Client: The target is the transcriptional regulator MraZ from Akkermansiaceae: MNSVSTVMFTGNVTHKLDPKSRVAIPANWRDAQGAMLWIIETRNEGYPILKCYTKESFEEMVNGVRSYAESRGFEPIQTNQYIGTIIGMSFQAEVSSQGKLLIPKPQRERMRLTDTAAIVGRGTYFEIWEPADFEATKTPEALAKLELDKVFGILS

The starting minibinder is: SSEKEKQLEQEEILLQGLNNLLSDLQSAVEKTDDPEIKKTLESQIKKVQKQIDKTIKMIKKLEQ

Predicted structure:
Amino acid sequence: MNSVSTVMFTGNVTHKLDPKSRVAIPANWRDAQGAMLWIIETRNEGYPILKCYTKESFEEMVNGVRSYAESRGFEPIQTNQYIGTIIGMSFQAEVSSQGKLLIPKPQRERMRLTDTAAIVGRGTYFEIWEPADFEATKTPEALAKLELDKVFGILS
Amino acid sequence: SSEKEKQLEQEEILLQGLNNLLSDLQSAVEKTDDPEIKKTLESQIKKVQKQIDKTIKMIKKLEQ
Repeated sequence: MNSVSTVMFTGNVTHKLDPKSRVAIPANWRDAQGAMLWIIETRNEGYPILKCYTKESFEEMVNGVRSYAESRGFEPIQTNQYIGTIIGMSFQAEVSSQGKLLIPKPQRERMRLTDTAAIVGRGTYFEIWEPADFEATKTPEALAKLELDKVFGILS
Repeated sequence: SSEKEKQLEQEEILLQGLNNLLSDLQSAVEKTDDPEIKKTLESQIKKVQKQIDKTIKMIKKLEQ
């Protein structure tokens, strides 16, 4: 008997963009195949990226933001304004039945994508990066700057 | 469904991220000739490994 687990996007690959500016999403990411994605253009470590969610993981993310704001004592109006901004920054795009996702021209230009894109799993969502930007986050100098005591103190 | 299942999912996602970070740190150690950067990265590796151990223990506790 196989129970469907939660969405788990793991690993990373670099794939070519085809002539229609589409990128293949890893086939083993079954919850993404043929799915409507909710996509936020944002920044990670100062680099422009796309965060790509399934509908369910997007809703869970929004609910998590609301719960956090409530736990900090934010008024509902403030919380709703922040969530409205997140939703307003998002757009929807479908991964085709052949596992292809179109990266729109404004996003490609701001991300400086040309021939390839890095597709990076993050658990319940995945990210799309310019590959050189992604590699820059992993240099010895960049990694040496991480403040892991603070990160792990927050997690514990 | 339950809060226990949600916590287990969060711990498994955390474990995946920690393993990825460990792999990146180990690769970065091999790429640097700067002894102070190397020493810092090796210290970070130890911290990530401790957190991995804590996360594995939490997962096992939640699975009981």

Consultant: All structures and binding effects here, however believable, are computed rather than measured.

Client: What does Lys46→Asn do to the binder?

Consultant: Predicted binding is essentially unchanged, so the starting design remains the running best. Position 46 lies in the second helix, and neither side chain keeps contact with MraZ.

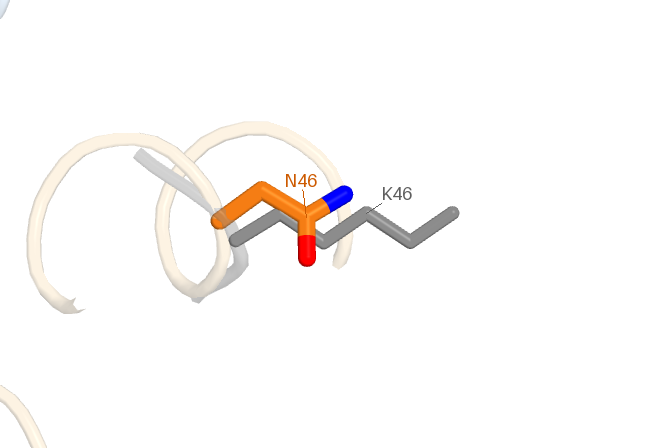
Lys46→Asn, with the old side chain gray and the new one orange; target residues, blue in these close-ups, are too distant to appear. Throughout, dashed lines are the polar contacts of just the one model drawn; some don't hold up in repeat predictions, and the text doesn't count them.

Client: And Glu9→Arg, in the first helix?

Consultant: This variant is predicted to bind more tightly and becomes the running best. Glutamate only grazes the target's Thr6, whereas arginine lies against Thr6 and Met8. Its longer side chain probably reaches this loop more easily.

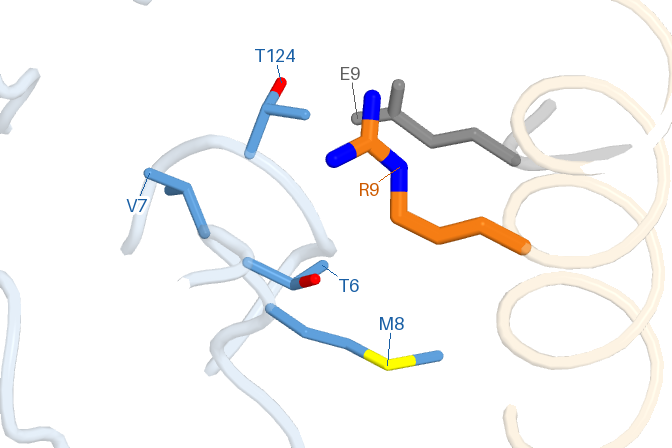
Glu9→Arg beside target residues Thr6, Val7, Met8 and Thr124.

Client: What about Lys47→His + Lys54→His?

Consultant: The modelled interaction gets weaker, so both lysines stay. In the second helix, Lys47 forms a salt bridge with the target's Asp149 and touches Phe152; histidine meets only Leu148. Position 54 loses a faint contact with the target's Ser156. This variant alone cannot apportion the blame.

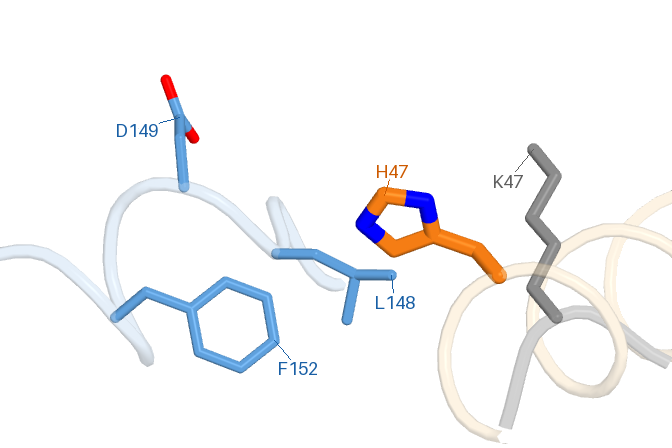
Lys47→His with target residues Leu148, Asp149 and Phe152.

Client: How does Lys4→Arg fare?

Consultant: The modelled interface is no better or worse, and Lys4 stays. Both residues are positively charged, and neither engages the target from this early position in the first helix.

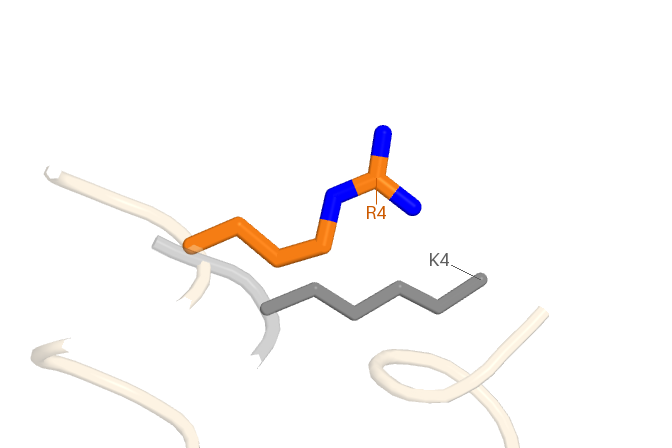
Lys4→Arg, with no target residue near enough to draw.

Client: Suppose we make Leu25→Asp.

Consultant: That is predicted to weaken binding and is dropped. Leu25, in the first helix, rests against the target's Leu143, which aspartate hardly reaches. A short, charged side chain probably suits this greasy neighbor poorly. The binder's Gln44 also loses hydrogen bonds to the backbone of target residues Ala144 and Leu146.

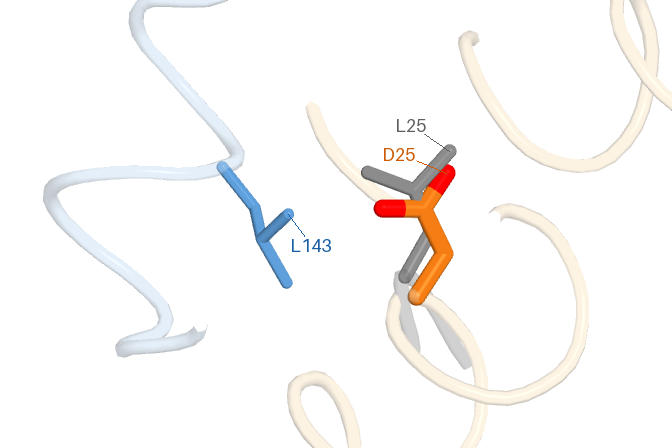
Leu25→Asp next to the target's Leu143.

Client: What happens with Lys47→His by itself?

Consultant: It is computed to be unfavorable, so lysine remains. Histidine gives up the target's Asp149 and Phe152 and finds no lasting replacement. Being shorter and mostly uncharged, it plausibly lacks lysine's reach and attraction to aspartate. This change could account for the loss seen alongside Lys54→His.

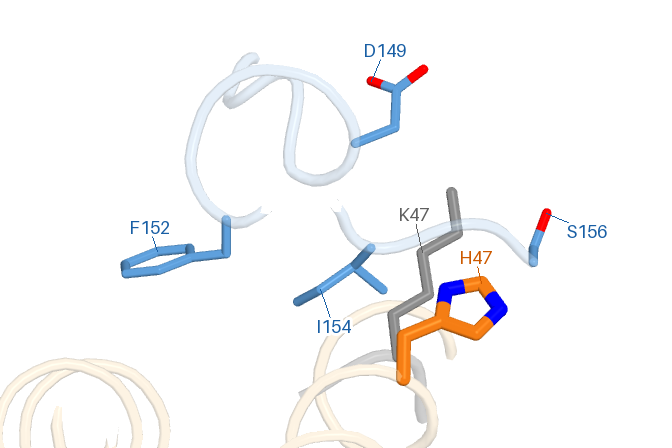
Lys47→His near target residues Asp149, Phe152, Ile154 and Ser156.

Client: And Gln16→Ser?

Consultant: Predicted binding holds steady, and the running best stands. Glutamine, in the first helix, leans on the target's Thr10, while the smaller serine just brushes it. Glutamine's contact seems to contribute little.

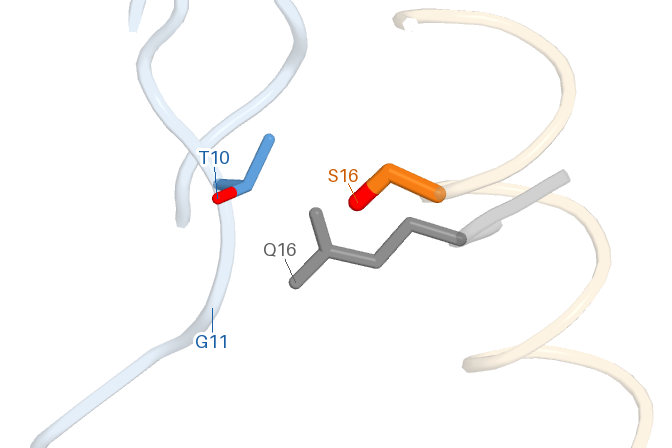
Gln16→Ser beside target residues Thr10 and Gly11.

Client: What about Gln16→Tyr?

Consultant: The modelled interface improves, making this the running best. Tyrosine keeps the contact with the target's Thr10, adds Met8, and hydrogen-bonds to the backbone of Gly11 and Gly121. Glycines leave their backbone accessible, which likely suits a long, rigid side chain tipped with a hydroxyl.

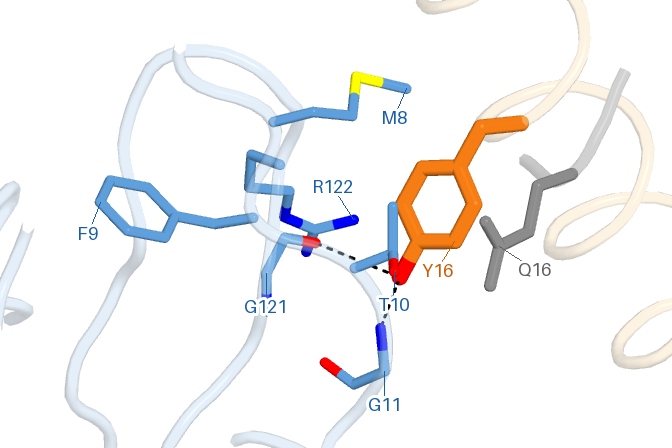
Gln16→Tyr among target residues Met8, Thr10, Gly11 and Gly121.

Client: How does Ala28→Ile turn out?

Consultant: It is predicted to bind much more weakly, so alanine stays. From the first helix, Ala28 sits against the target's Pro140. Isoleucine touches Leu143 as well, but the binder's Thr32 loses Pro140, and contacts shift as far away as binder position 6. The branched side chain may be too bulky here, nudging the binder out of place.

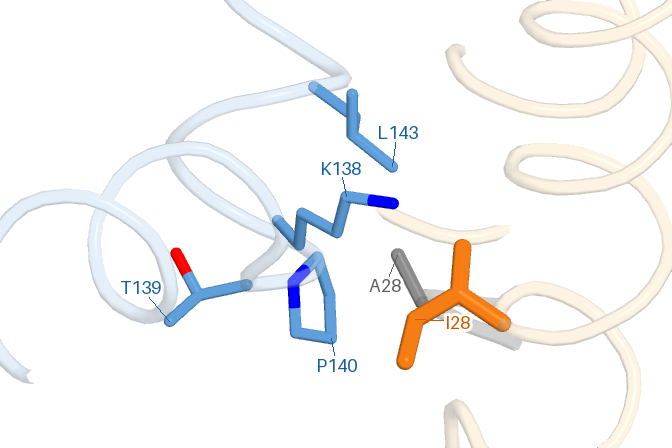
Ala28→Ile facing target residues Pro140 and Leu143.

Client: What does Lys6→Arg do?

Consultant: It is computed to be about neutral and is not kept. Lysine, in the first helix, touches the target's Val4, while arginine finds no regular partner. The binder's Tyr16 also loses its bond to the target's Gly121, so neither contact appears essential.

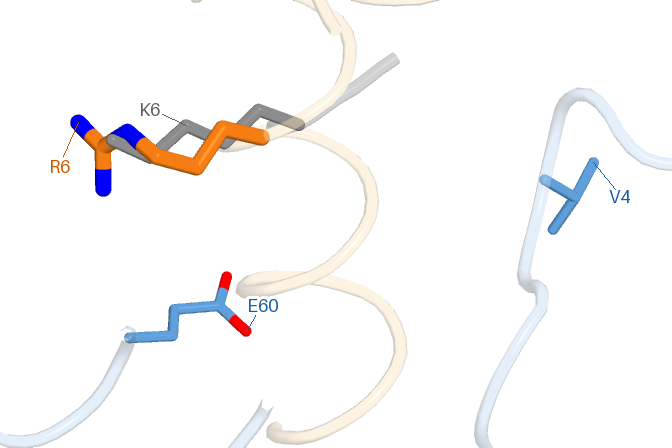
Lys6→Arg with target residues Val4 and Glu60.

Client: And Arg9→Leu + Tyr16→Leu?

Consultant: The modelled interface deteriorates sharply, and neither change is kept. In the running best, Arg9 touches the target's Val4, Thr6 and Met8 and hydrogen-bonds to the Thr6 backbone; Leu9 retains only Val4. Leu16 retains only the target's Thr10. Leucine's side chain cannot form hydrogen bonds, which may matter at either site.

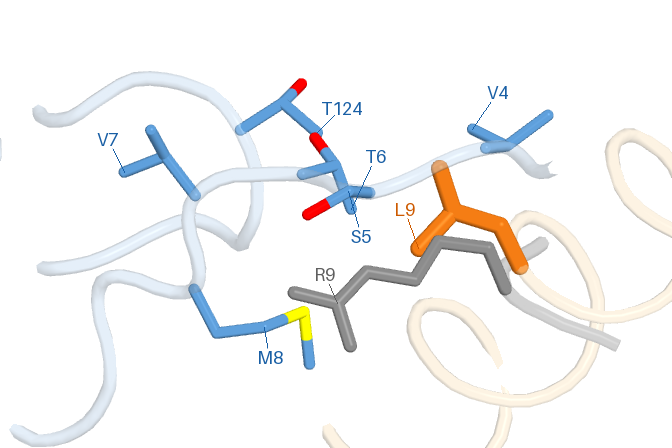
Arg9→Leu alongside target residues Val4, Thr6 and Met8.

Client: What of Asp24→Trp + Lys47→Tyr?

Consultant: Together they are predicted to weaken binding, so the running best stands. In the first helix, tryptophan keeps aspartate's contact with the target's Lys138 and adds Phe134. Tyr47 trades the Asp149 salt bridge for the target's Leu148 and Phe152. Both changes remove a charge that complements the target, and the added aromatic contact may not compensate, though their effects cannot be separated.

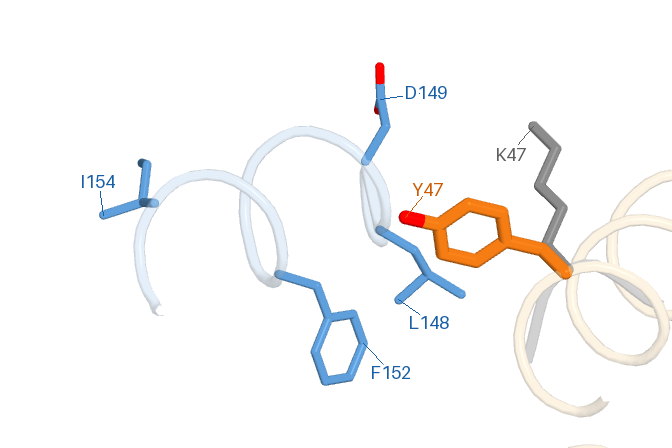
Lys47→Tyr near target residues Leu148, Asp149 and Phe152.

Client: How about Tyr16→Leu alone?

Consultant: The modelled interaction gets weaker, and tyrosine stays. Leucine touches the target's Thr10 but loses Met8 and the glycine backbone bonds, suggesting that hydrophobicity is not enough. The decline is smaller than with Arg9→Leu included, so Arg9 probably contributes too.

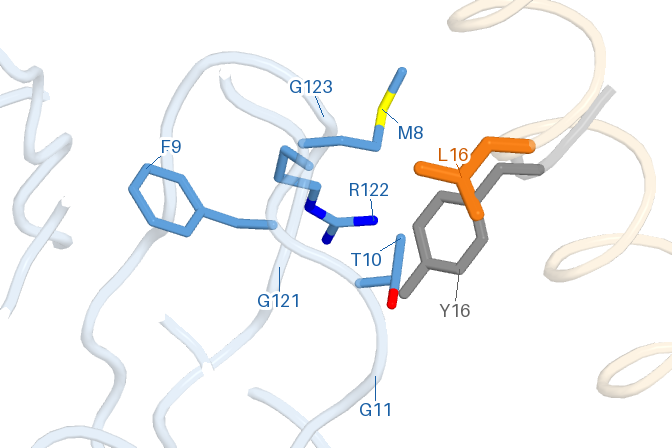
Tyr16→Leu among target residues Met8, Thr10, Gly11 and Gly121.

Client: And Leu25→Phe?

Consultant: Predicted binding is about level, so Leu25 remains. Phenylalanine keeps the target's Leu143 and adds Leu148, while the binder's Lys47 loses its salt bridge and Asp24 gains one. Given the aspartate result, nonpolar character seems more important here than exact size.

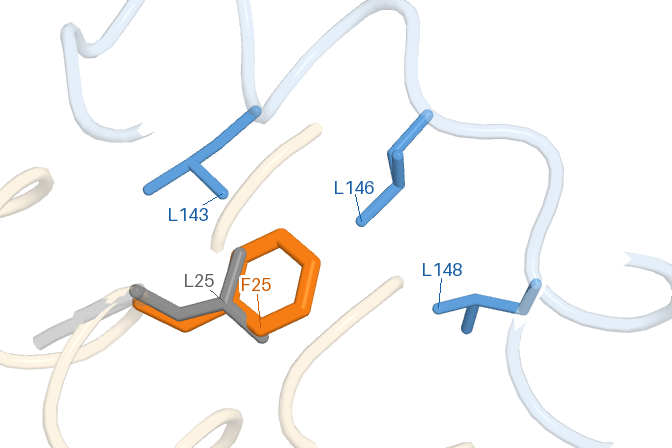
Leu25→Phe with target residues Leu143, Leu146 and Leu148.

Client: What comes of Leu41→Ile + Gln44→His, in the second helix?

Consultant: The pair is predicted to strengthen binding and joins the running best. Ile41 keeps the target's Pro140 and Ala144 but releases Leu143. His44 preserves glutamine's Leu148 contact and its hydrogen bonds to the backbone of Leu143 and Leu146, and adds both a backbone bond and close contact with Ala144. The binder's Leu14 and Leu18 also reach the target's Leu155, although Lys47's salt bridge disappears. The binder may sit more snugly, but neither change can be credited alone.

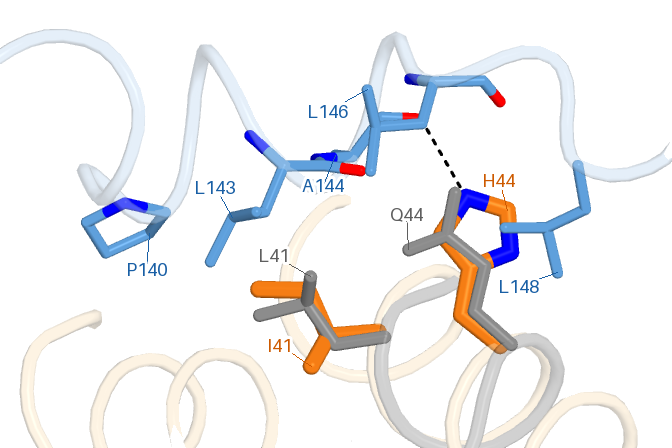
Leu41→Ile + Gln44→His against target residues Pro140, Leu143, Ala144, Leu146 and Leu148.

Client: What about Tyr16→Phe + Gln51→Leu?

Consultant: This variant is computed to be strongly unfavorable and is set aside. Phenylalanine touches the target's Met8, Thr10, Arg122 and Gly123, but has no hydroxyl to bond with Gly11. In the second helix, Leu51 loses glutamine's contact with the target's Phe152. Binder residues Leu14 and Leu18 also let go of Leu155. Either change could be responsible.

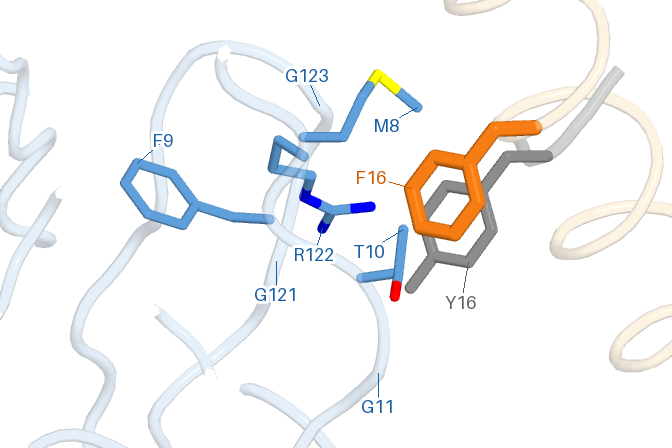
Tyr16→Phe among target residues Met8, Thr10, Gly11, Arg122 and Gly123.

Client: And Tyr16→Gln?

Consultant: The modelled interaction gets far weaker, so tyrosine is retained. Glutamine still meets the target's Thr10, but the Gly11 hydrogen bond is gone, and the binder's Val48 loses the target's Leu148. Polarity alone seems insufficient without tyrosine's reach and rigidity.

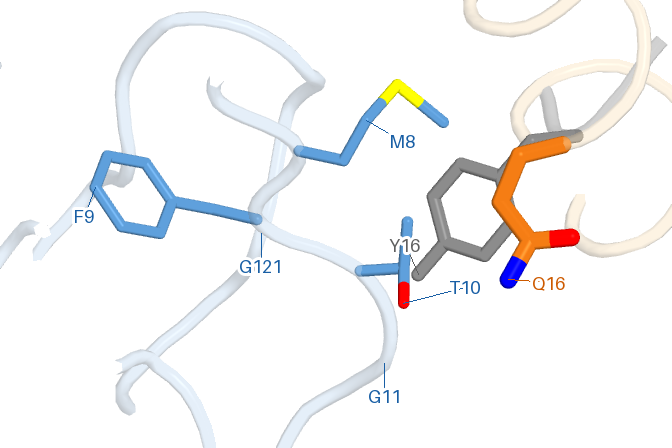
Tyr16→Gln beside target residues Thr10 and Gly11.

Client: Which design is best overall?

Consultant: The one carrying Glu9→Arg + Gln16→Tyr + Leu41→Ile + Gln44→His. It is predicted to bind much more tightly than the start, and its interface is modelled with confidence.

Its sequence is: SSEKEKQLRQEEILLYGLNNLLSDLQSAVEKTDDPEIKKTIESHIKKVQKQIDKTIKMIKKLEQ

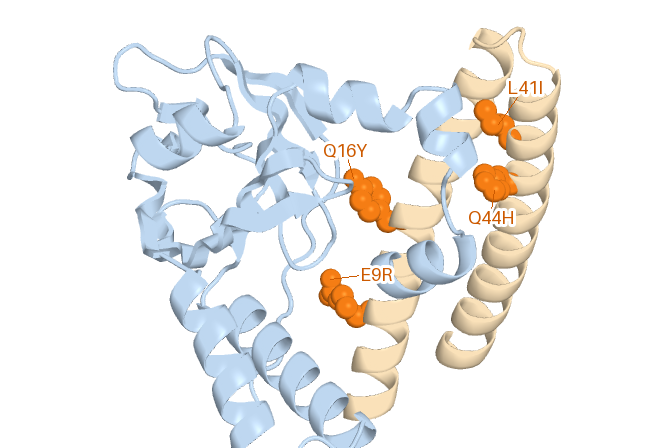
The final complex, with the target pale blue, the binder pale orange and the changed side chains as orange spheres.

Client: So what does this target want from a binder?

Consultant: The predictions favor nonpolar contact along the target's Pro140 to Leu155 stretch, supported by hydrogen bonds to its backbone. On the binder, that means leucine or phenylalanine at 25, a small alanine at 28, and Ile41 paired with His44. Leu14, Leu18, Ile37 and Val48 also line this surface, though no variant changes them.

At the target's N-terminal loop, the predictions favor tyrosine at binder position 16, bonding to Gly11. Arginine is preferred at 9, although its contacts do not persist in the final model. Asp24 suits the target's Lys138, and lysine beats histidine at 47, though its salt bridge appears dispensable. The substitutions at 4, 6 and 46 make little computed difference.

The models argue against aspartate at 25, isoleucine's bulk at 28, and replacing Tyr16 with side chains that miss the target's backbone. They also caution against choosing a larger hydrophobic residue simply because it touches more of the target.